Interviewer: How does a nanobody grip a surface that mixes charged side chains, exposed strand backbone and a greasy stretch of helix? That is the problem at this site on an XVIPCD domain-containing protein.

The target is: MAAERAKTGEAPPRAHSPEYLVALARIQRITAAIENGDRETLRKEGEAFTNSPRGQAIMAQARAIVQREEQERARQEAQRPPRDPREAGHPDHALNQSIRAQVERLHTRNGICPTNKTLDHLTASVALNARESGLARVDQLHFNADKSAIVAEKKSDGSDFLPRFSSTNIQQAMQTPPEQAYQRMADETQRQADVQQMIQQQMAQSRQGPSQGR

The starting nanobody is: QVQLVESGGGLVQAGGSLRLSCAASGRTDNIQVMGWFRQAPGKEREFVAAIILIFGNTYYADSVKGRFTISRDNAKNTVYLQMNSLKPEDTAVYYCAASHAVTRYLQYKPVYRYWGQGTQVTVSS

Modelled complex:
């Protein structure tokens, strides 16, 4: 059916025209011949359609429409922003993949072969809780003593700050859809940006006031 | 969701002492900092003290250093503010505050995500 089409100056028939209805009836006969295994009818109808200038114009227009729709769908998909950190191009993709690898290593070091479902749920909740606690990266994961929680650690960088931690309850994580955890992580990211802006504003107000420290 | 409830406020004479308490309830697992702010009538809410719950590190506003002590009881999810040598200028509503994150900006209100209803402290001359 996808025979090569020559371009012609003839316009294809309008959808409701008698010419279009005849073409539709022909297509219905071909469909029936396919279902019935009627090779002779298929050959005759195929040759007549393929050899006619009108058939070639119609098939060329149909190909162009399909190609245009495929190109438009591809363009829209390429313009879609990443849905969440699991998708490449998301700002938190690298953090997510680092945490996922660490969740997997934590389990295998403890003799556990985690399922993809377990990895997806734990990764999302660990990422959310790390973001909420202000960890820009996760250097190590630990189980707590009874393995009811995963503790994420950002080690001190040697200046004047203590190591940072966040805790993720495993049962709660397994009950939380990853999509929900990633949405809350996005909300938390925006909240933290707003907080940083408010801190800068308050610092400017303190410089305008008395010389007492804040 | 985290709820903070202050108690221990009241009226006291200058030079006296008072101990404030703040109990945290709800999802407290990732509360890492708790602190106290105060607001006198007509003034902005100002930092008083903070404590990093896991490590016990404490931070104080200059105006209260040496007179106030913040402490914690992690088993009860509670922090305390022991206020000694009270002055009339300490009169304010005292608010408990909590944060998920340890930061160098603990004196700034926006760091704290959760706030109590406040408790009145009045120091008479």

Designer: Every structure and binding effect here is computed, not measured. Numbering runs sequentially along each chain, not by an antibody scheme, and any residue numbered above 125 is the target's. Each mutant is built on the running best and compared with it, and only a gain is carried forward.

Interviewer: Would N30→Q + F55→I be considered affinity-maturing?

Designer: No, predicted affinity erodes sharply. In CDR1, N30 hydrogen-bonds to the target's S167 backbone, whereas the longer glutamine bonds to N129. In CDR2, F55 rests against target L162 and P163, where isoleucine finds no stable hold. The binder's R113 also loses its salt bridge to E132.

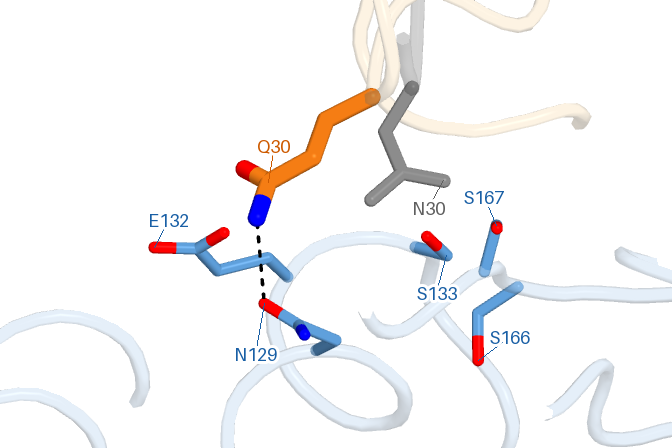
N30→Q, with the old side chain gray, the new one orange, and target residues including N129 and S167 blue. Each close-up shows one of several predicted models, with close polar atoms joined by dashes; the discussion ignores those that don't recur across predictions.

Interviewer: After F55→L + Y108→T, how well does it bind?

Designer: Less well, the prediction says. Leucine keeps target L162 but loses P163. In CDR3, Y108 lies across the target helix at I199, Q202 and M203, while threonine only grazes I199 and Q202. Both smaller side chains probably cover too little surface.

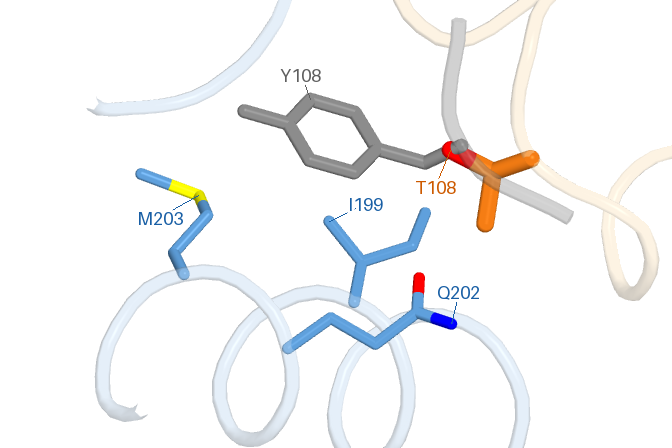
Y108→T beside target I199, Q202 and M203.

Interviewer: So if I introduce F55→M + V111→A, does binding go down?

Designer: Yes, predicted binding drops. Methionine also reaches target L162 but misses P163, which suggests that spanning them takes a ring. V111 in CDR3 only brushes V195 and I199, and alanine retains just the faint V195 contact.

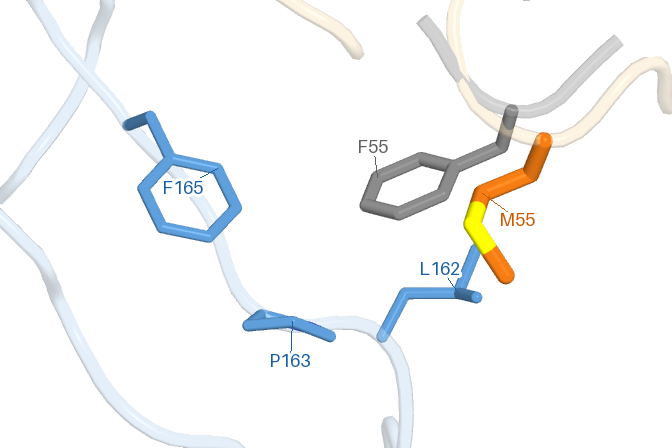
F55→M near target L162, P163 and F165.

Interviewer: Which direction does affinity move with V102→N + Y105→K?

Designer: Downward, as modelled. V102 in CDR3 leans on target R164 and hydrogen-bonds to it through its own backbone, while asparagine hardly reaches it. Lysine keeps the tyrosine's I199 contact and adds M203, but the nanobody shifts, and its A101 leaves S133.

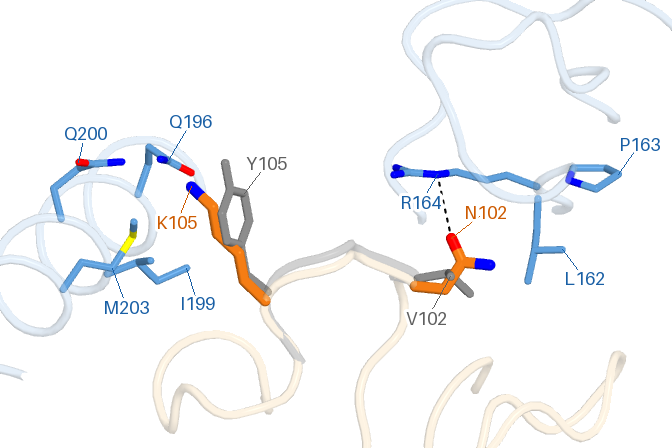
V102→N + Y105→K among target residues including R164, I199 and M203.

Interviewer: Gain, loss or no change from R27→K + Y108→L?

Designer: A predicted loss. Lysine in CDR1 meets target Q172 more fully than arginine does, but sits near the like charge of R184. Leucine gives up Q202. The binder's V102 backbone bond and its P110 contact with V195 go too, so several causes are plausible.

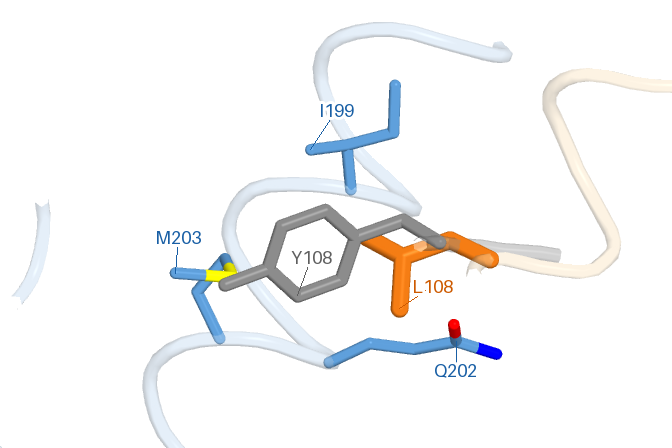
Y108→L beside target I199, Q202 and M203.

Interviewer: Would H100→R + T103→Q mature affinity?

Designer: No, it is expected to erode it. In CDR3, arginine keeps the histidine's contact with target E132 and adds a salt bridge, while position 103 trades a glancing touch on R164 for one on Q196. These contacts don't explain the decline.

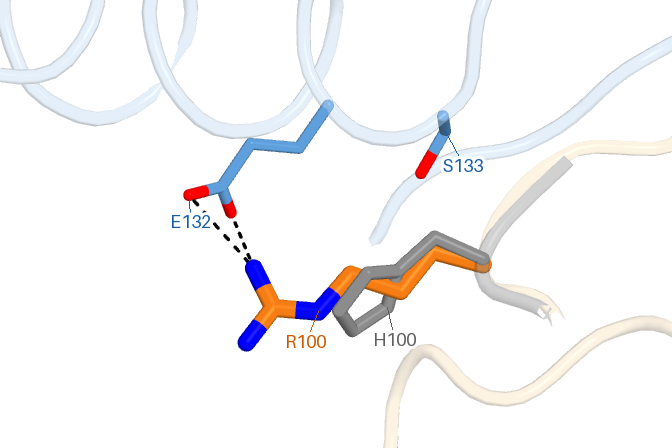
H100→R with target E132 and S133.

Interviewer: How well does it bind after A101→M + Y108→F?

Designer: Better, by prediction, and this becomes the running best. Alanine in CDR3 touches only target S133, while methionine extends to G134 and Q192. Phenylalanine keeps the tyrosine's helix contacts, so the hydroxyl looks dispensable. Fuller packing may outweigh the loss of the binder's V102 backbone bond, though neither substitution is tested alone.

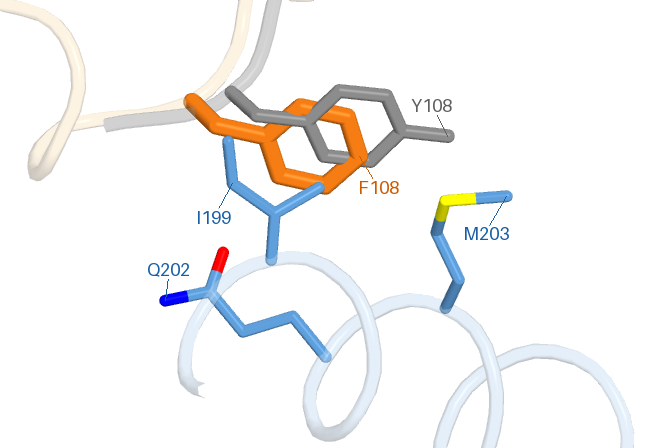
Y108→F against target I199, Q202 and M203.

Interviewer: If I add Q32→H + H100→N, does binding go down?

Designer: Yes, computed binding drops steeply. Q32 in CDR1 bonds to the target's F165 backbone, while histidine here bonds to that of S133. H100 lies against E132 and now bonds to it, whereas asparagine bonds to the E132 backbone and E188. The nanobody moves, pulling N30 off S167 and F55 off L162, and new links from its R27 to N129 and E132 apparently cannot compensate.

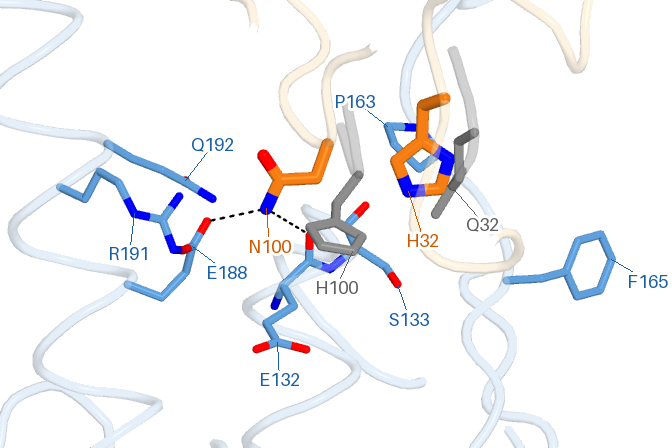
Q32→H + H100→N near target E132, S133, F165 and E188.

Interviewer: Which way does affinity go with N30→K + P110→S?

Designer: Far downward, in the prediction. Lysine abandons the target strand at S166 and S167 for N129 and a salt bridge with E132. The binder's R113 loses its own bridge there, perhaps through competition. In CDR3, P110 sits against V195 and M198, and serine keeps only M198.

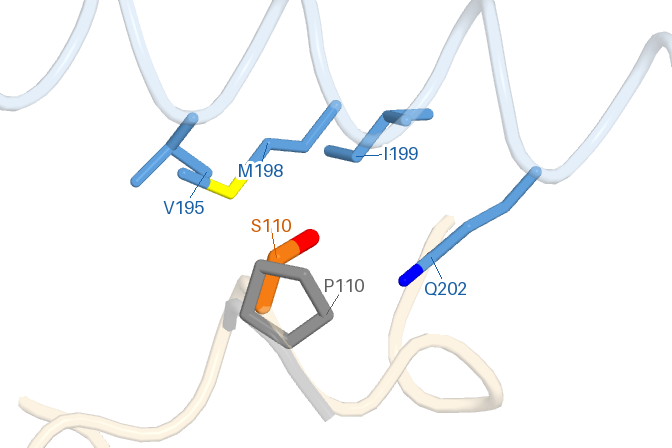
P110→S beside target V195 and M198.

Interviewer: Gain, loss or no change from H100→Y + V102→T?

Designer: A large predicted loss. The original residues contact target E132 and R164 respectively, but the mutant cannot be placed reliably, so there are no new contacts to explain it.

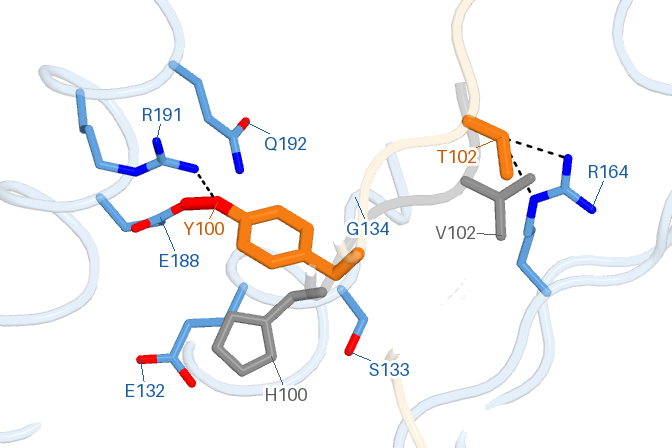
H100→Y + V102→T around target E132, S133 and R164.

Interviewer: Does Y105→R + P110→D count as affinity maturation?

Designer: No, modelled affinity weakens. Arginine still meets target I199 and M203, and aspartate still meets V195 and M198. Those partners are all nonpolar, so the likely cost is drawing charged groups out of water with nothing to pair them.

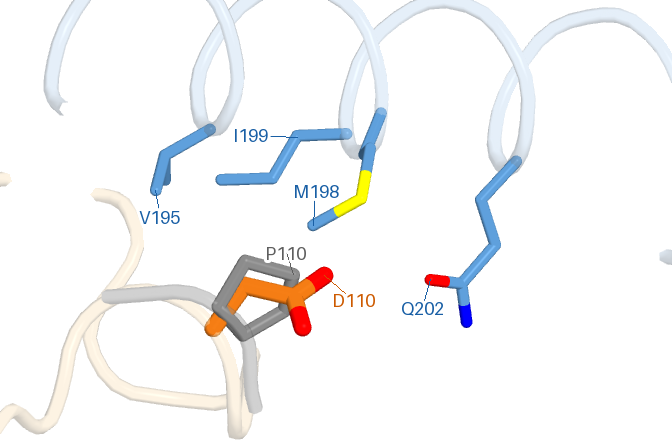
P110→D with target V195, M198 and I199.

Interviewer: After F55→I + R113→T, how well does it bind?

Designer: Much less well, according to the prediction. This removes the ring over target L162 and P163, along with the CDR3 arginine that bridges E132 and E188. Either could matter, and the mutant's placement is too uncertain to say more.

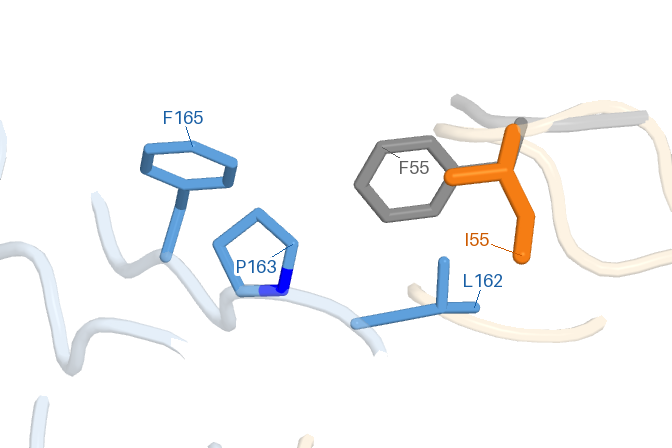
F55→I laid onto the earlier design's pose, by target L162, P163 and F165.

Interviewer: So with R27→Y + N30→L, does binding fall?

Designer: Yes, it is predicted to fall a long way. R27 hydrogen-bonds to target Q172 in the running best, and tyrosine merely skims it. Leucine's side chain cannot bond to the S167 backbone and turns to N129, like glutamine and lysine before it. The binder's Y105 also slips off M203, and its R113 off R191.

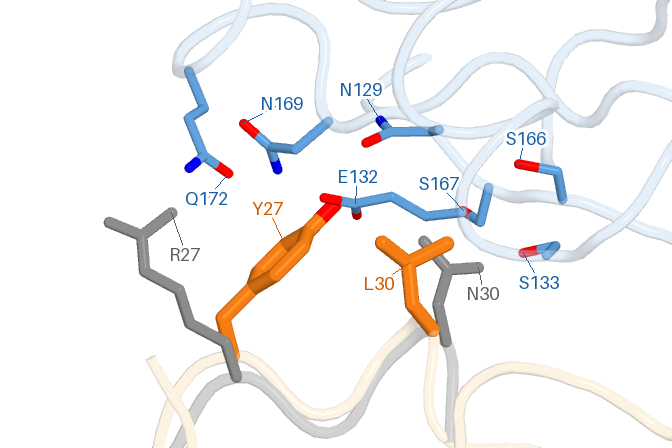
R27→Y + N30→L near target N129, S167 and Q172.

Interviewer: Where does affinity move with Q32→H + V102→I?

Designer: Upward, as computed, making this the running best. Histidine now preserves the bond to the target's F165 backbone and adds one to S133, while isoleucine stays against R164. That hints that the earlier Q32→H mutant suffers from its partner, H100→N, although the histidine's own effect is never isolated.

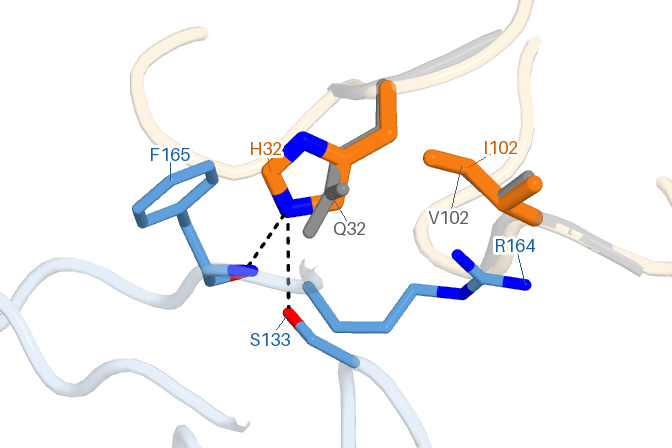
Q32→H + V102→I with target S133, R164 and F165.

Interviewer: Gain, loss or no change from I54→L + M101→L?

Designer: A predicted gain, and both are carried forward. In CDR2, leucine settles against target F165, which isoleucine scarcely reaches, perhaps because the branch point moves outward. L101 keeps S133 and Q192 while releasing G134, and the backbone bond from binder position 102 to R164 returns. The credit belongs to the pair.

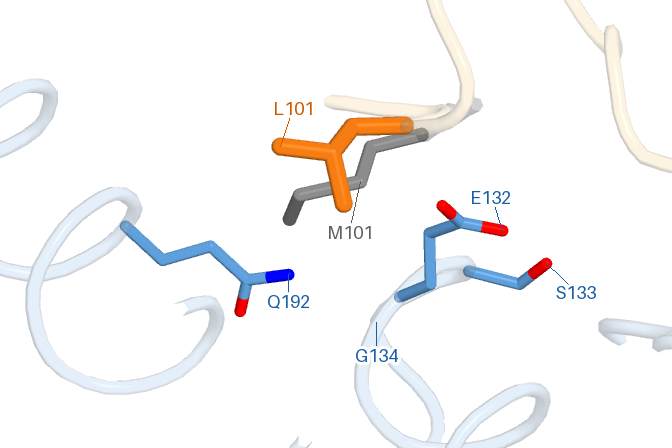
M101→L beside target S133, G134 and Q192.

Interviewer: Would L101→W + F108→L be a maturing change?

Designer: No, expected affinity erodes badly. No dependable binding arrangement emerges. Tryptophan may be too bulky for leucine's place by target S133 and Q192, and position 108 loses its ring against the helix, but both explanations are inferences.

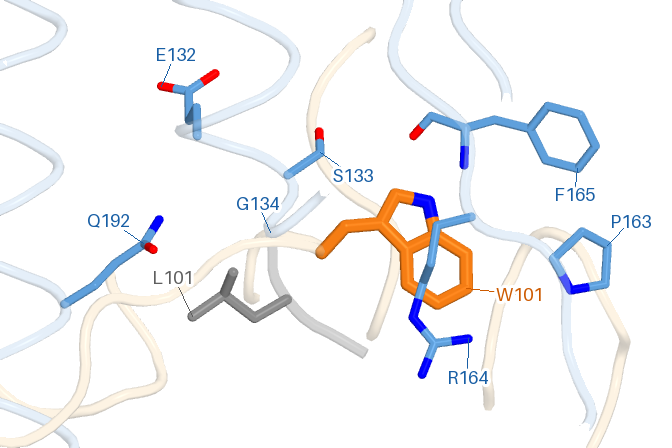
L101→W overlaid on the earlier design's pose, near target S133, G134 and Q192.

Interviewer: And how is binding after I52→Y + L54→F?

Designer: Predicted to be far weaker. Beforehand, I52 in CDR2 lightly touches target L162, and L54 fits against F165. The added rings might crowd this loop, but there is no trustworthy structure of the mutant complex to check.

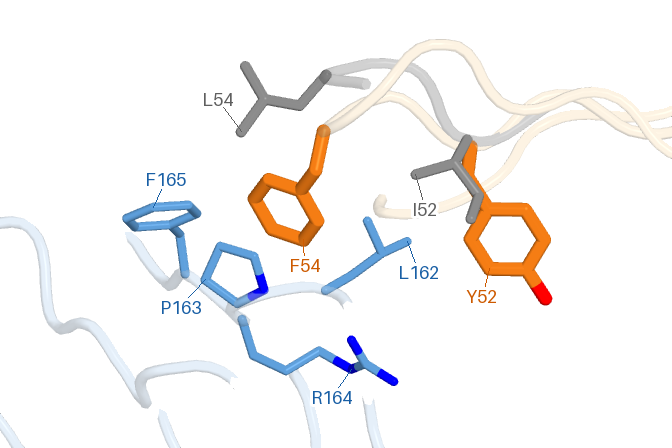
I52→Y + L54→F laid onto the earlier design's pose, beside target L162 and F165.

Interviewer: If I introduce L101→M + R113→L, does binding go down?

Designer: Yes, modelled binding drops heavily. The mutant's position on the target is unresolved. Methionine is accommodated by target S133 and Q192 in earlier designs, so suspicion falls on R113→L, which removes the charge paired with E132 and E188.

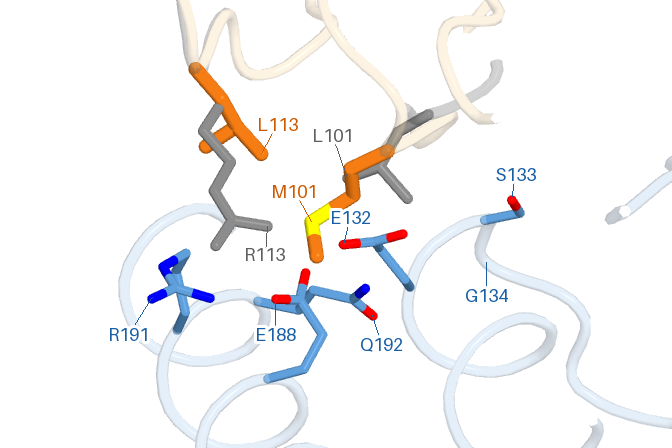
L101→M + R113→L overlaid on the earlier design's pose, with target E132, S133, E188 and Q192.

Interviewer: Which design comes out best overall?

Designer: The one carrying Q32→H + I54→L + A101→L + V102→I + Y108→F relative to the start. It is predicted to bind far better, with a confidently modelled interface.

Its sequence is: QVQLVESGGGLVQAGGSLRLSCAASGRTDNIHVMGWFRQAPGKEREFVAAIILLFGNTYYADSVKGRFTISRDNAKNTVYLQMNSLKPEDTAVYYCAASHLITRYLQFKPVYRYWGQGTQVTVSS

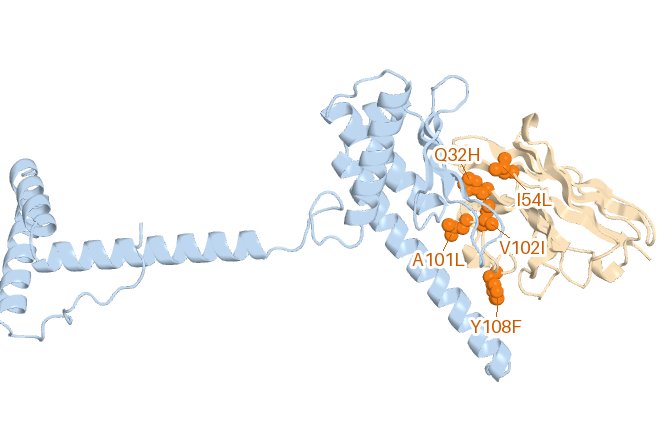
The whole final complex, with the target pale blue, the binder pale orange and side chains that differ from the start as orange spheres.

Interviewer: So what does this target want from a binder?

Designer: The predictions favor well-placed hydrogen bonds from CDR1: a short amide at N30 for the target's S167 backbone, H32 for S133 and the F165 backbone, and R27 for Q172. In CDR2 they favor leucine at 54 against F165 and a ring at 55 across L162 and P163.

In CDR3 they favor H100 beside target E132, a positive R113 bridging E132 and E188, and medium-sized nonpolar side chains at 101 and 102 against S133, Q192 and R164. The binder's Y105, F108 and P110 cover the greasy helix face from V195 to M203.

Because the substitutions come in pairs, each preference is an inference. With that caveat, the predictions argue against replacing N30, H100 or R113, removing the rings at 55 and 108, putting charge on the nonpolar helix face, or adding bulky aromatics at 52, 54 and 101.